Nanobody variants against a DUF1659 protein

The target was a DUF1659 domain-containing protein from Tissierellales, or possibly one domain of it. The site comprised one face of a helix together with the neighbouring strands and loops.

Target sequence: MSLKEYKYESKMKLEFDGGMDGDKQITKFKTYGNIKPDTDNEKFYQVAGSISALQSLPLLKVKRIEEIELEEE

Starting nanobody (VHH) sequence: DVQLVESGGGLVQPGGSLRLSCAASGFTDSINLMGWFRQAPGKEREFIGAIDRDGGLTFYAVSEKGRFTISRDNSKNTLYLQMNSLRPEDTAVYYCAAVATDPRTGRLLGYWGQGTLVTVSS

Backbone model:
């Protein structure tokens, strides 16, 4: 069996520290899309850091979300 | 250190197009990222999209549906926002932003322009 892969544009999901509610950590999320699928992870991570400098909440996590369509050849 | 000046705003009819410019000056070699935001009256400032220094990564808010295109001209240190198929809900002040590395500390610093008004109305 042979499969084709179609990689769609990536999304970047950033998790920010929203502070505490009592003992509970509050997390705030921002998701950005339309990212070229061949962008390497080092560049992806550097850009995430740059985006975080435009807002005041500490950046907690950088997530890359991929959508890959599989099709039988 | 870095100054940003937006231009190109104005009145445009629904369905029309408009191209915004953002001229960067000062220590522009230290800029890592440039982007566009907007703020409609009574609403929070909203991210539109950004492009990195080398142009290798361009990205947009997930709500953006392809009507807006960000580009830059490195020879002029200028960022552009091409807006097509404009709607009344696109009425806002549009802000240019940049992120640069402070060479003394290595910290990332954010810079903002004063904004340019876009009004979409018949």
């Amino acid at each position: 069996m042979s499969l084709k892969e179609y990689k769609y544009e990536s999304k970047m999901k950033l998790e920010f520290d929203g502070g505490m509610d009592g003992d509970k950590q509050i997390t705030k999320f921002k998701t950005y899309g339309n990212i070229k699928p061949d962008t390497d992870n080092e560049k992806f991570y550097q850009v995430a850091g740059s985006i975080s400098a435009l807002q005041s909440l500490p950046l907690l996590k950088v997530k890359r979300i991929e959508e890959i369509e599989l099709e039988e050849e | 250190d870095v100054q940003l000046v937006e231009s190109g705003g104005g009145l445009v009819q629904p369905g029309g197009s408009l191209r915004l410019s953002c001229a960067a000056s000062g220590f522009t070699d230290s800029i890592n990222l440039m982007g566009w935001f907007r703020q409609a009256p009574g609403k929070e400032r909203e991210f539109i999209g950004a492009i990195d220094r080398d142009g290798g990564l361009t990205f947009y808010a997930v709500s953006e549906k392809g009507r807006f295109t960000i580009s830059r001209d490195n020879s002029k240190n200028t960022l552009y926002l091409q807006m097509n198929s404009l709607r009344p809900e696109d009425t806002a002040v549009y802000y240019c932003a940049a992120v640069a590395t402070d060479p003394r500390t290595g910290r990332l610093l954010g810079y903002w322009g004063q904004g340019t008004l876009v009004t979409v109305s018949s």

Every structure and change in binding described here was computed, not measured. Numbering is sequential along each chain and follows no antibody scheme.

At the start, the nanobody's CDR2 lay over target Tyr32, Ile35, Val47 and Ile51 and formed salt bridges with Lys43. CDR3 and part of the framework gathered around target Leu54, further along the helix. Each mutation was made in the nanobody, on the running best.

Phe59 to Gln, in CDR2, appeared to impair predicted binding. The phenylalanine had rested against target Tyr32, Ile35, Val47 and Ile51, whereas the glutamine could not be placed reliably. A flexible, polar amide was probably a poor match for so hydrophobic a patch.

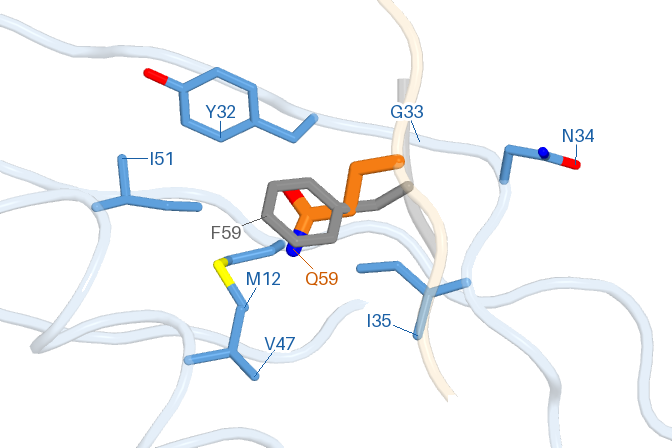
Phe59 to Gln, with the old side chain gray, the new one orange, and target residues including Tyr32, Ile35, Val47 and Ile51 blue. Only one of the repeated predictions is pictured each time, with dashes for its possible hydrogen bonds; a bond that most other predictions lack is treated as absent in the text.

Carrying Gly110 to Val, in CDR3, the nanobody was expected to bind more weakly than the running best. Valine packed against target Ala53 and Leu54, which glycine had only grazed. However, nanobody Ala97 and Trp112 came off Leu54, and nanobody Tyr60 stopped packing against target Asn34, so the new contact may have cost more than it supplied.

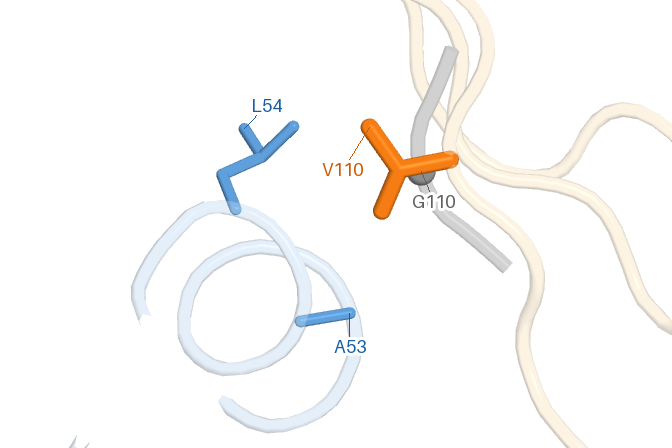
Gly110 to Val beside target Ala53 and Leu54.

The Thr28 to Val variant brought no real predicted gain or loss, and the starting design stayed in place. Neither side chain at this CDR1 position kept any contact with the target, which probably explained the indifference.

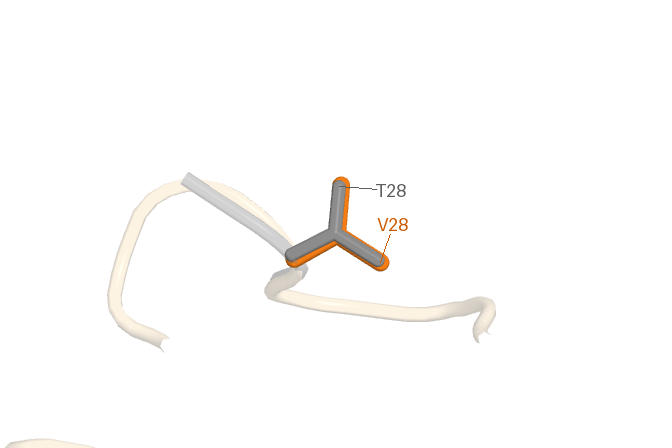
Thr28 to Val, with no target residue near enough to draw.

Compared with the running best, the design carrying Gly56 to Thr showed a gain in predicted affinity, and the mutation was kept. This CDR2 glycine had brushed target Lys36 and Thr39, and threonine added only a light touch on Lys43. Elsewhere, nanobody Phe47 gained packing against target Ile51, while nanobody Leu57 lost target Ile35. The benefit may have come from a change in how the loop sat, but the contacts did not settle that.

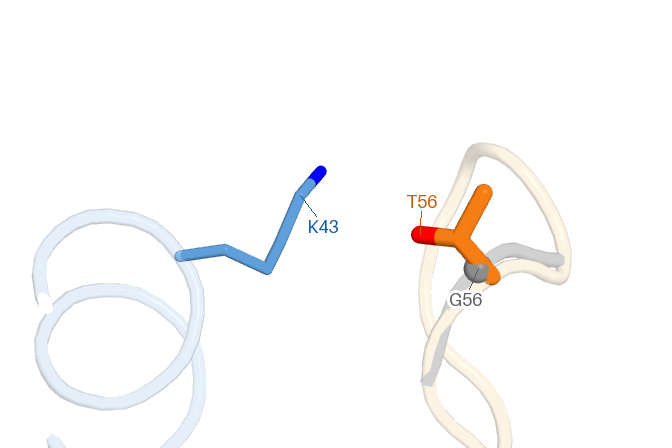
Gly56 to Thr near target Lys43.

For Thr56 to Ser, the model gave essentially unaltered binding, so threonine stayed. Serine made the same glancing contacts with target Lys36, Thr39 and Lys43, suggesting that the threonine methyl contributed little and that either small hydroxyl side chain would serve.

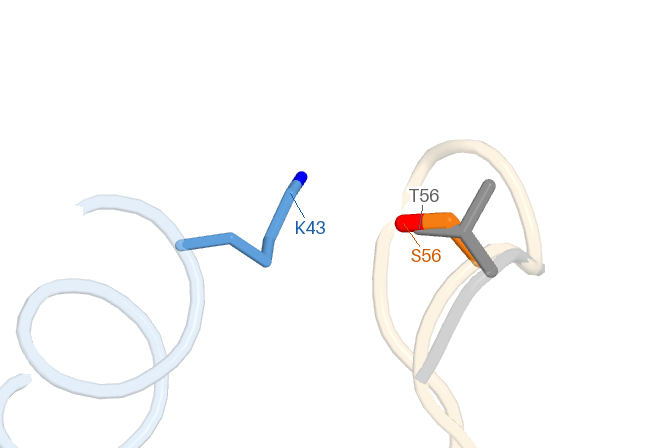
Thr56 to Ser near target Lys43.

In the Leu57 to Pro variant, predicted recognition of the target was far poorer. Proline kept this CDR2 position against target Thr39 and Lys43 but no longer reached Val47. Nanobody Leu33 and Phe59 both lost target Ile51, and Phe59 also lost target Tyr32. A new hydrogen bond from nanobody Trp112 to the backbone of target Leu54 did not compensate. Proline's short reach and constrained backbone probably disturbed the neighbouring packing.

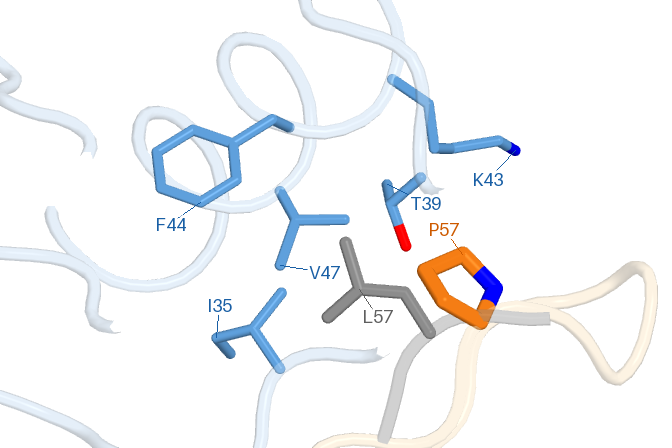
Leu57 to Pro among target Ile35, Thr39, Lys43, Phe44 and Val47.

Asp54 to Gly, in CDR2, appeared to weaken binding in the model. The aspartate had formed a salt bridge with target Lys43, and glycine offered no lasting contact in its place. Nanobody Phe47 also lost target Ile51, and nanobody Val62 lost target Tyr32. The missing charge pair was the simplest explanation, though a looser loop may have contributed.

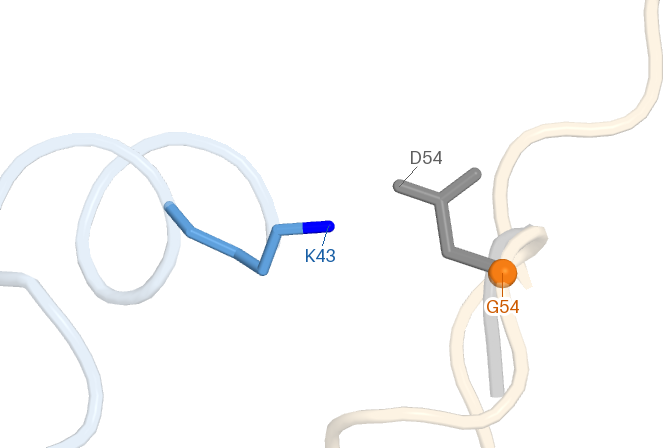
Asp54 to Gly beside target Lys43.

With Phe59 to Trp, the nanobody was predicted to be a much weaker binder than the running best. Tryptophan touched the same target residues as phenylalanine: Tyr32, Ile35, Val47 and Ile51. Around it, though, nanobody Leu33 and Phe47 lost target Ile51, and nanobody Leu57 lost target Val47. The larger ring seemed to keep its own place by holding its neighbours off the helix.

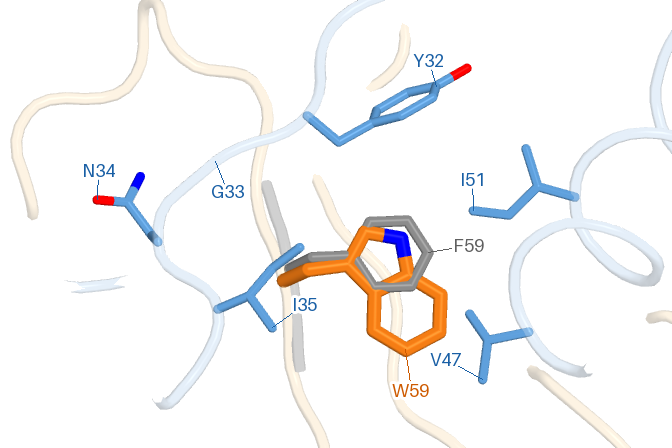
Phe59 to Trp against target Tyr32, Ile35, Val47 and Ile51.

The Asp54 to Arg variant was dropped, with far worse computed binding. The salt bridge to target Lys43 disappeared, arginine found no stable partner, and nanobody Phe47 again left target Ile51. Placing a positive charge near the lysine plausibly explained why this cost more than simply removing the side chain.

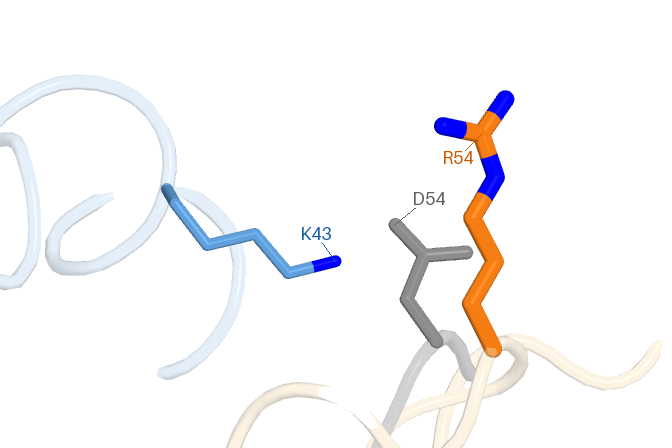
Asp54 to Arg beside target Lys43.

Relative to the running best, the design carrying Gly110 to Thr gained predicted affinity, and Thr110 was carried forward alongside Thr56. Threonine turned glycine's faint contact with target Ala53 and Leu54 into proper packing. Nanobody Leu108 took over from Val99 against target Ala53, and nanobody Leu57 regained target Ile35. Unlike the similarly shaped valine, threonine left nanobody Ala97 and Trp112 on target Leu54. Its hydroxyl may have suited this spot better than a methyl, although valine had been tried before Thr56 was present.

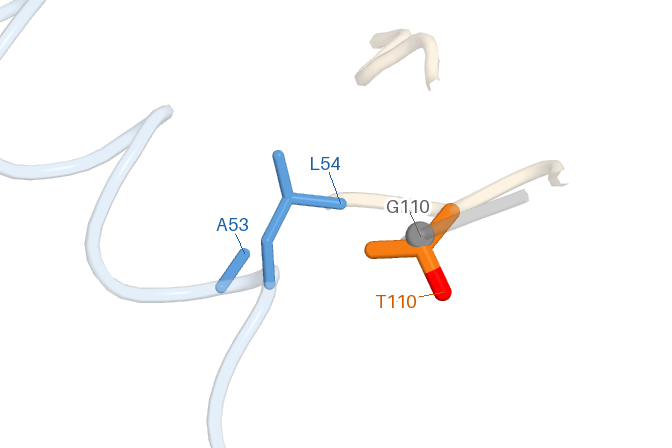
Gly110 to Thr beside target Ala53 and Leu54.

For Phe59 to Trp on this new background, the model returned severely impaired binding. This time tryptophan kept target Ile35 and Val47 but gave up Tyr32 and Ile51. Nanobody Leu33 and Phe47 also lost Ile51, and the salt bridge from nanobody Asp54 to target Lys43 broke. Nanobody Asp52 gained packing against that lysine, and nanobody Thr56 made a backbone hydrogen bond to target Lys36, without rescuing the design. Again the indole looked too bulky.

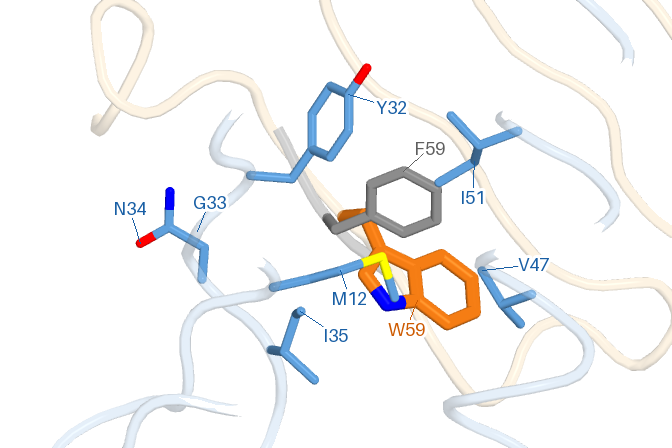
Phe59 to Trp among target Met12, Tyr32, Ile35, Val47 and Ile51.

In the Thr58 to Tyr variant, modelled recognition of the target was much poorer. This CDR2 threonine had only skimmed target Gly33, Asn34 and Ile35, and tyrosine still skimmed the last two. So small a change in contacts did not explain so large a loss.

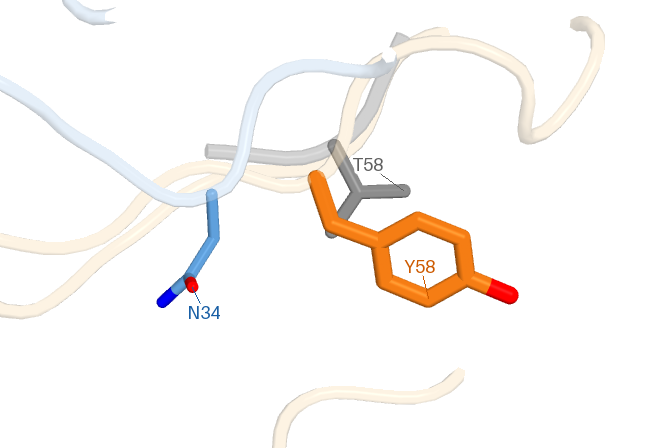
Thr58 to Tyr near target Asn34.

Phe59 to Ile appeared to reduce predicted binding. Isoleucine held target Tyr32, Ile35 and Ile51 and added Met12, but lost Val47, which nanobody Leu33 picked up. Nanobody Phe47 and Leu57 lost target Ile51 and Ile35, respectively. Hydrophobicity alone seemed insufficient, with the flat phenyl ring probably fitting better than a branched chain.

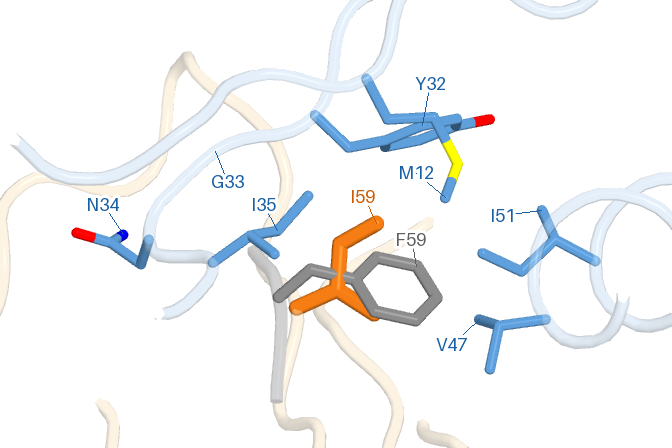
Phe59 to Ile among target Met12, Tyr32, Ile35, Val47 and Ile51.

Carrying Asp29 to Ser, the nanobody was expected to bind about as well as the running best, and the mutation was not kept. Neither residue at this CDR1 position engaged the target consistently, so the charge probably mattered little to the interface.

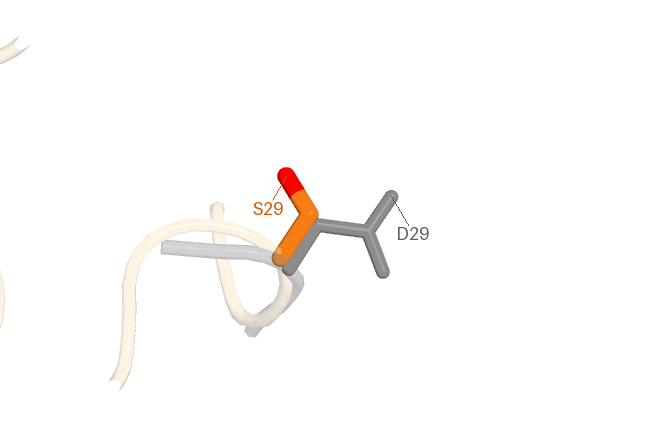
Asp29 to Ser, with no target residue near enough to draw.

The Leu57 to Phe variant was a keeper, predicted to bind the target better. Phenylalanine met the same target residues that leucine had in the running best: Ile35, Thr39, Lys43, Phe44 and Val47. Nearby, nanobody Phe59 gained contact with target Met12. The broader nonpolar ring probably filled the space between the target's loop and helix more completely.

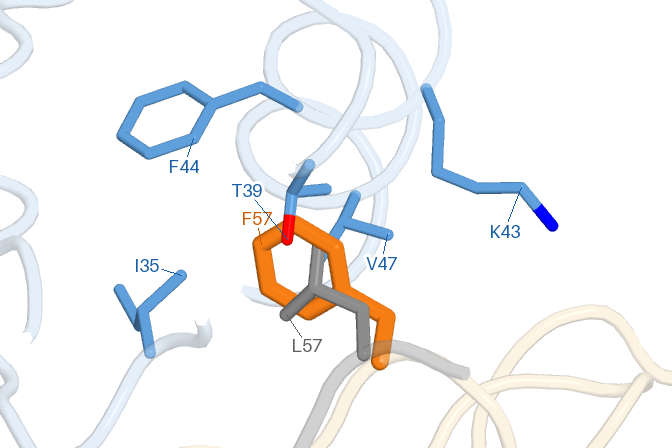
Leu57 to Phe among target Ile35, Thr39, Lys43, Phe44 and Val47.

Against the running best, the design carrying Phe57 to Tyr showed a large loss of predicted affinity. Tyrosine retained target Thr39 and Lys43 but lost the hydrophobic Ile35, Phe44 and Val47. Nanobody Leu33 and Phe59 lost target Ile51 and Tyr32, respectively, although nanobody Phe37 gained target Gln55. The added hydroxyl was probably too long or too polar to bury there, displacing the ring.

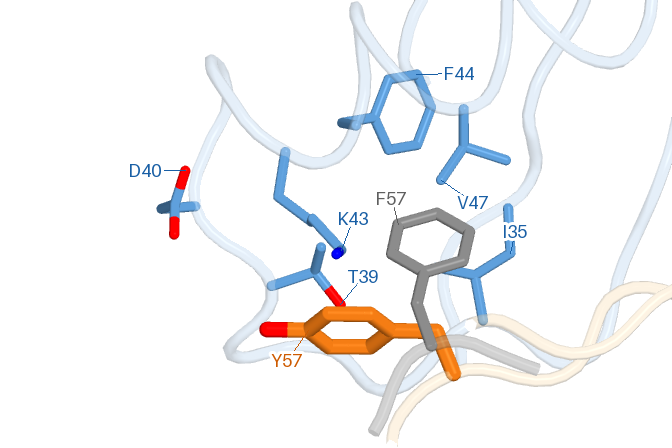
Phe57 to Tyr among target Ile35, Thr39, Asp40, Lys43, Phe44 and Val47.

The best design overall combined Gly56 to Thr, Leu57 to Phe and Gly110 to Thr. It was predicted to bind far better than the start, and its interface was modelled with confidence.

Final sequence: DVQLVESGGGLVQPGGSLRLSCAASGFTDSINLMGWFRQAPGKEREFIGAIDRDGTFTFYAVSEKGRFTISRDNSKNTLYLQMNSLRPEDTAVYYCAAVATDPRTGRLLTYWGQGTLVTVSS

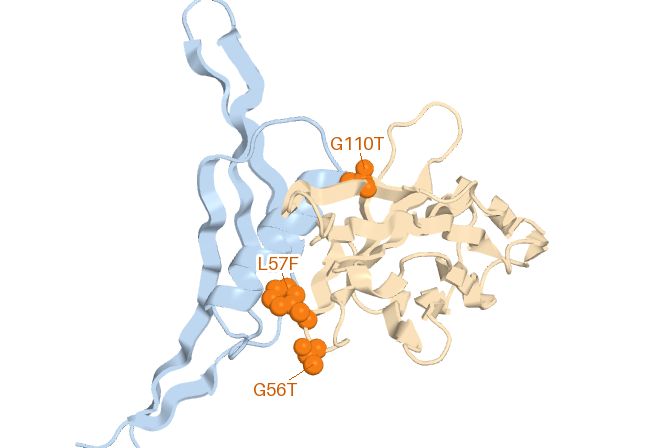
The whole final complex, with the target pale blue, the nanobody pale orange, and the changed side chains Thr56, Phe57 and Thr110 as orange spheres.

The predictions favored a closely fitted hydrophobic centre, with phenylalanines at nanobody positions 57 and 59 covering target Met12, Tyr32, Ile35, Phe44, Val47 and Ile51, supported by nanobody Leu33 and Phe47. Beside it, they favored an acidic residue at nanobody position 54, joining Asp52 in pairing with target Lys43, and a small hydroxyl side chain at nanobody position 56. Around target Ala53 and Leu54, they favored threonine at nanobody position 110, among Phe37, Ala97, Val99, Leu108 and Trp112. The backbone hydrogen bond from nanobody Tyr60 to target Gly33 was present at both start and finish, though its contribution was not tested, and the changes at nanobody positions 28 and 29 made little difference.

The nanobody substitutions to avoid, by these predictions, were proline or tyrosine at 57, tyrosine at 58, a polar, branched or oversized replacement at 59, loss or reversal of the charge at 54, and valine at 110.